Q: The target is a bacterial stress-response A/B barrel domain-containing protein.

Target sequence: MMKEYIFLFALLLAGHNGFAQKATLAPGAIIHQVFFWLEHPDAMEDKAALKEGLETLNGISEVEMLVLGEPASTMVREVVVSDWDVSEIMFFGSVEDQDIYQNHPLHQAFIKEYGQLWNKVVVFDICVD

Starting antibody Fv, numbered sequentially along each chain: VH: QVQLVQSGAEVKKPGASVKVSCKASGYTFTFFIINWVRQAPGQGLEWMGDIFPLDGKTQYDKKFQGRVTMTRDTSISTAYMELSRLRSDDTAVYYCARLFYYIGHRGTFDVWGQGTTVTVSS VL: DIQMTQSPSFLSASVGDRVTITCRASQGIYNYLAWYQQKPEKAPKRLIYAASTLQSGVPSRFSGSGSGTEFTLTISSLQPEDFATYYCQQTWDSLVTFGQGTKLEIK

A: All structures and binding effects here are computed predictions, not measurements.

Q: What happens with heavy Y101F and R106I?

A: The design is predicted to bind worse. In the parent sequence, heavy Tyr101 in CDR-H3 lies against target Gln108, Ile111 and Lys112, while heavy Arg106 hydrogen-bonds to that isoleucine's backbone. Losing the arginine's bond may matter, but the variant cannot be placed reliably, so its contacts are unknown.

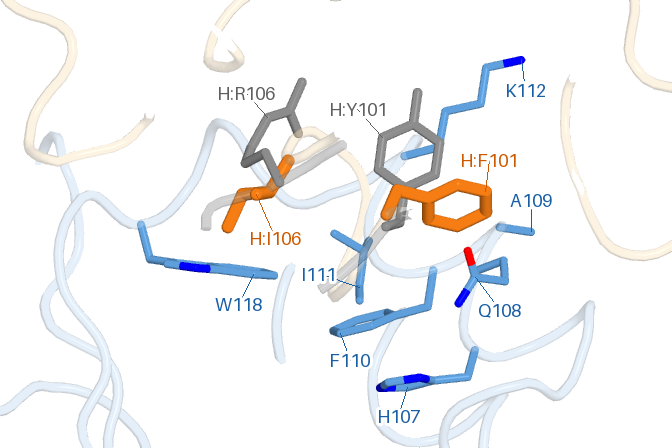
Heavy Y101F and R106I overlaid on the parent's pose near target Gln108, Ile111 and Lys112, with old side chains gray, new ones orange and target residues blue. Throughout, dashed lines are the polar contacts of just the one model drawn; some don't hold up in repeat predictions, and the text doesn't count them.

Q: How does heavy G104A fare?

A: It scores below the parent sequence. This CDR-H3 glycine only grazes target Val121. An added methyl could crowd the site or strain the loop, though alanine's placement is uncertain.

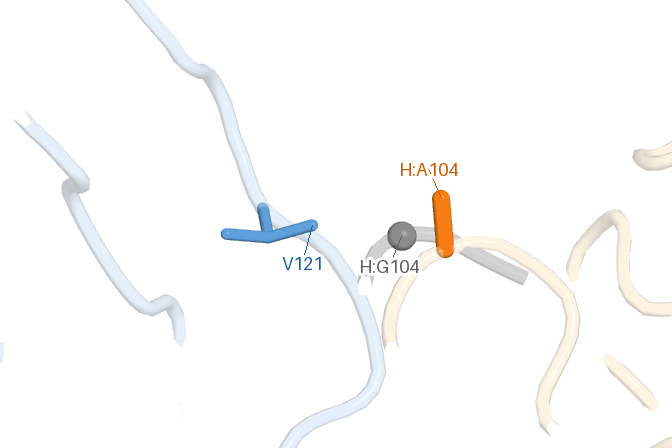
Heavy G104A overlaid on the parent's pose beside target Val121.

Q: And heavy F31N, in CDR-H1?

A: Predicted binding is worse. Heavy Phe31 rests on target Pro105, a nonpolar ring-to-ring contact. No dependable pose shows what asparagine does in this design, so the cause stays open.

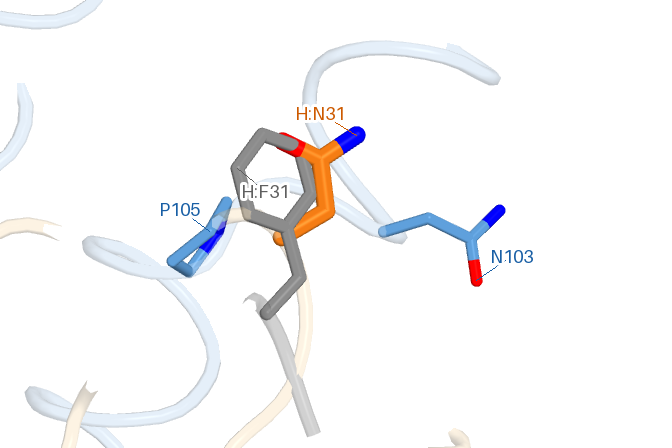
Heavy F31N beside target Asn103 and Pro105.

Q: What about heavy I103P with light D93S?

A: The pair scores below the parent sequence. Heavy Ile103 nestles among target Phe36, Ile111 and Trp118, with a backbone hydrogen bond to the tryptophan; light Asp93 merely brushes target Gln116. Proline restricts the backbone and lacks an amide hydrogen, making it the likelier cause, although the new contacts are unresolved.

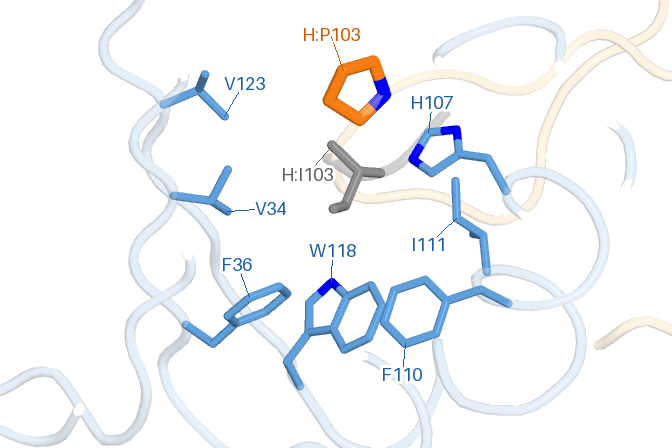
Heavy I103P overlaid on the parent's pose near target Phe36, Ile111 and Trp118.

Q: What do heavy Y101S and light Y32L do?

A: That design is expected to bind worse. Serine lacks the ring heavy Tyr101 sets against the target helix. Light Tyr32, in CDR-L1, hydrogen-bonds to target Trp118 and touches Asn119, and leucine has no hydroxyl to offer. Without a trustworthy pose, either loss could be responsible.

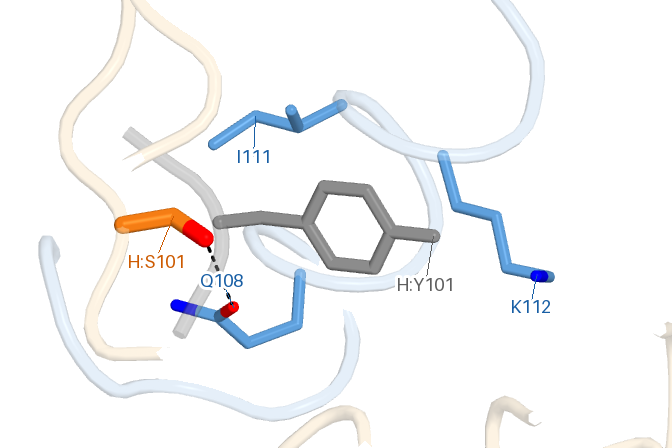
Heavy Y101S beside target Gln108, Ile111 and Lys112.

Q: Suppose light Y32L comes with heavy F100T instead?

A: This also scores below the parent sequence. Heavy Phe100 only skims target Gln102, Asn103 and Gln108, and the new arrangement is unclear. Suspicion falls on the shared loss of light Tyr32, but neither design isolates it.

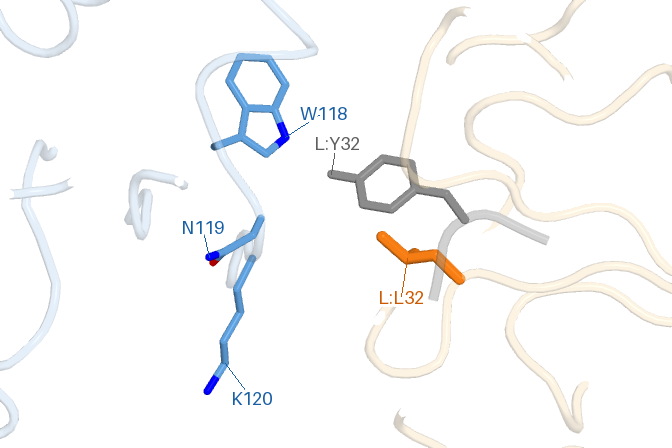
Light Y32L beside target Trp118, Asn119 and Lys120.

Q: How about heavy F100S with light W92R?

A: It is predicted to bind worse. While heavy Phe100 is peripheral, light Trp92 in CDR-L3 lies against target Glu39, Gln116 and Trp118, its backbone hydrogen-bonding to the glutamine. Flexible, charged arginine may replace that broad ring poorly, though neither new side chain can be located with confidence.

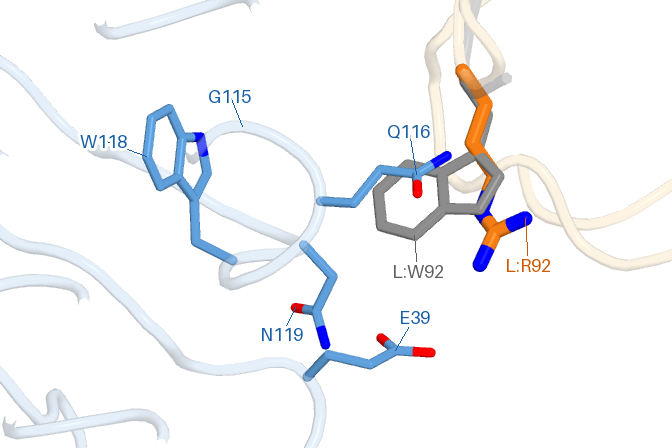
Light W92R overlaid on the parent's pose near target Glu39, Gln116 and Trp118.

Q: What comes of heavy I33W and light Y30T?

A: They score below the parent sequence. Heavy Ile33 touches target Lys112, and light Tyr30 hydrogen-bonds to target Glu39 and Asn119. Tryptophan may be too bulky, or threonine too short; the modelled complex is too uncertain to say.

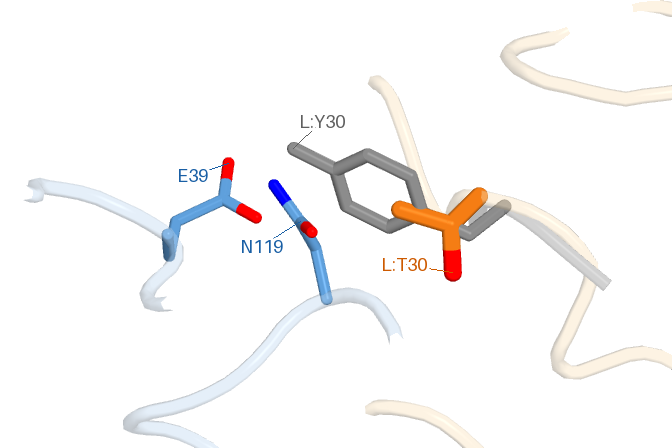
Light Y30T beside target Glu39 and Asn119.

Q: And light Y30N with light W92Y?

A: Modelled binding is worse, so the starting design remains the parent sequence. Both original rings lean on target Glu39. Smaller replacements might cover that patch less well, but their contacts are undetermined.

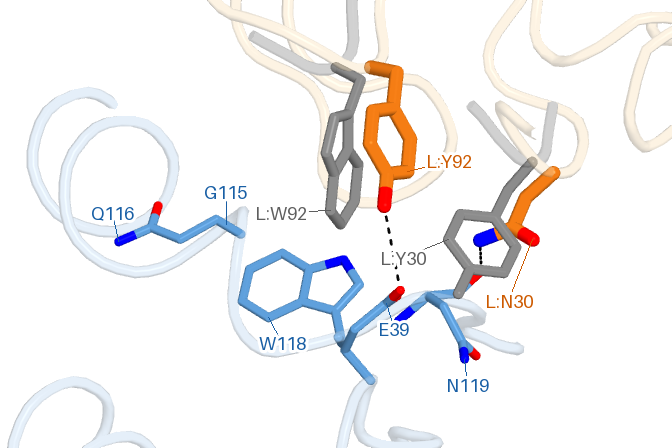
Light W92Y and Y30N near target Glu39, Gln116, Trp118 and Asn119.

Q: What about heavy I33F with light D93T?

A: This design is predicted to bind far better and becomes the parent sequence. Heavy Phe33 keeps isoleucine's contact with target Lys112 and also reaches Gln108, while light Thr93 settles against target Gln116, which aspartate hardly met. Closer packing plausibly helps, though neither edit can take sole credit.

Elsewhere, heavy Asp50 gains a salt bridge to target Lys112, heavy Phe52 meets target Pro105, and the heavy Phe31 backbone hydrogen-bonds to target Gln108. Heavy Phe32 loses contact with target Asn103 and Gln108, and light Tyr32 loses its bond to target Trp118.

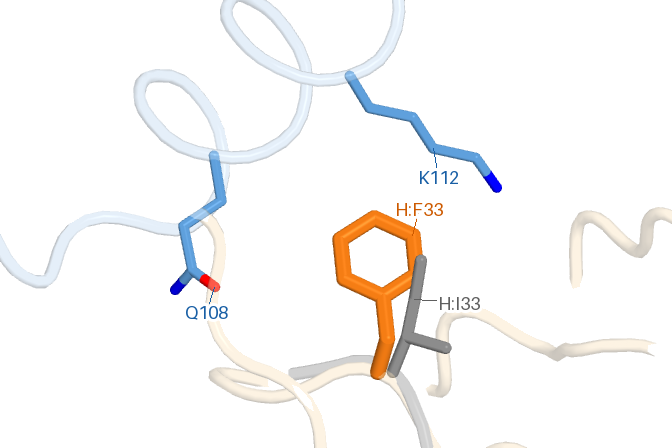
Heavy I33F beside target Gln108 and Lys112.

Q: How do heavy F33Q and light Y30Q compare?

A: They score far below the new parent sequence. The edits remove the ring against target Gln108 and Lys112 and the tyrosine bonded to target Glu39 and Asn119. Flexible glutamines may pack less well, but no reliable pose confirms this.

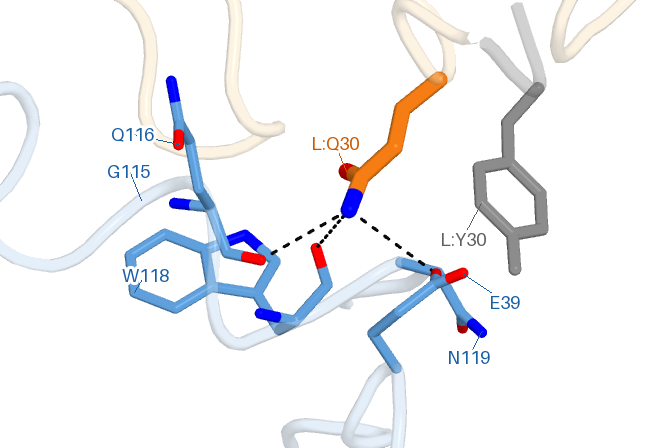
Light Y30Q near target Glu39 and Asn119.

Q: And heavy F31R with light Y30S?

A: Predicted binding is far worse. Heavy Phe31 contacts target Pro105 and Gln108, and where the replacements sit is unclear. Serine probably cannot span light Tyr30's distance to target Glu39 and Asn119, though the arginine could also contribute.

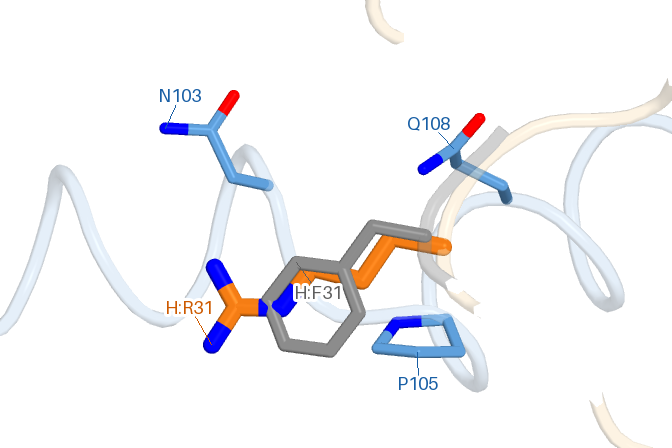
Heavy F31R overlaid on the parent's pose near target Asn103, Pro105 and Gln108.

Q: What does heavy F31N do in this parent sequence?

A: Here it is predicted to bind better, and it is carried forward. Heavy Asn31 still touches target Pro105 and hydrogen-bonds to the backbone of target Asn103, while the bond to Gln108 disappears. The same edit scores below the starting design, so heavy Phe33 and light Thr93 may seat the antibody where the amide finds a partner.

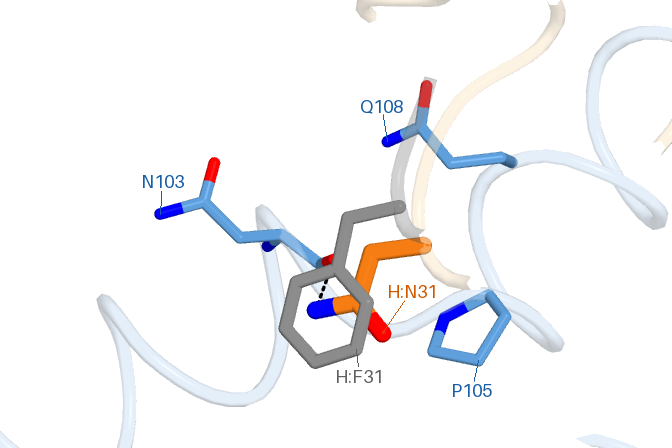
Heavy F31N beside target Asn103, Pro105 and Gln108.

Q: What happens with heavy L54Y and F100V?

A: The design scores far above the parent sequence, and both edits stay. In CDR-H2, heavy Tyr54 extends leucine's contact with target Pro105 to Leu106. Heavy Val100 only grazes target Gln108, whereas the parent's phenylalanine presses on both Asn103 and Gln108. Heavy Ile103 regains its backbone bond to target Trp118, and heavy Tyr101 stops packing against target Gln108. Wider nonpolar coverage, a resettled CDR-H3 or both could explain the gain.

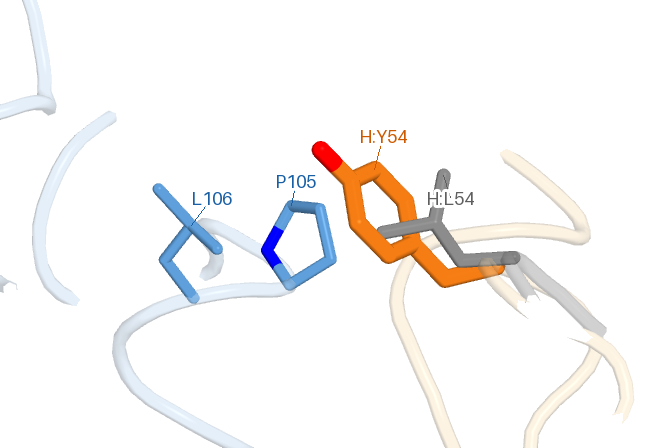
Heavy L54Y beside target Pro105 and Leu106.

Q: Which design is best overall?

A: The one combining heavy F31N, I33F, L54Y and F100V with light D93T. It is predicted to bind far better than the start, with a confidently modelled interface.

Its sequence: VH: QVQLVQSGAEVKKPGASVKVSCKASGYTFTNFFINWVRQAPGQGLEWMGDIFPYDGKTQYDKKFQGRVTMTRDTSISTAYMELSRLRSDDTAVYYCARLVYYIGHRGTFDVWGQGTTVTVSS VL: DIQMTQSPSFLSASVGDRVTITCRASQGIYNYLAWYQQKPEKAPKRLIYAASTLQSGVPSRFSGSGSGTEFTLTISSLQPEDFATYYCQQTWTSLVTFGQGTKLEIK

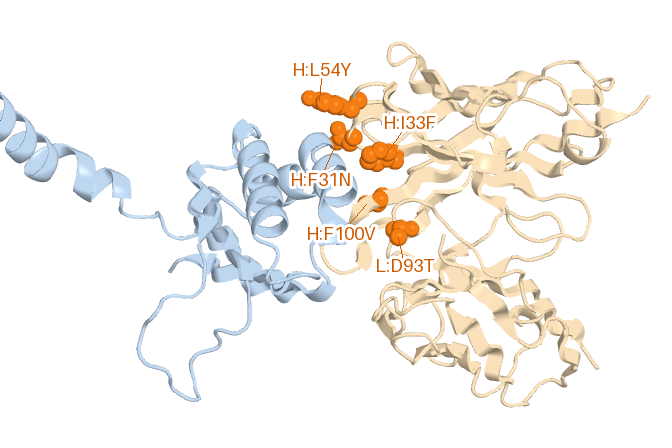
The whole final complex, target pale blue and antibody pale orange, with side chains that differ from the start as orange spheres.

Q: What does this target want from a binder?

A: The predictions favor aromatic rings along the target helix from Asn103 to Lys112, supplied by heavy Phe32, Phe33, Phe52, Tyr54 and Tyr101. They also favor hydrophobic heavy Ile103 against target Phe36, Ile111, Trp118 and Val121, and aromatic light Tyr30, Tyr32 and Trp92 around target Asn119.

Polar partners complete the modelled site: heavy Asp50 for target Lys112, heavy Arg106 for the backbone of target Gly115 and Trp118, and, in a suitable background, heavy Asn31 for the backbone of target Asn103. Compact heavy Val100 and light Thr93 are accommodated.

The predictions disfavor alanine at heavy 104, and designs that put proline at heavy 103, replace heavy Tyr101 or Arg106, or shrink or remove those light-chain rings, although the evidence for all but the alanine comes from paired edits.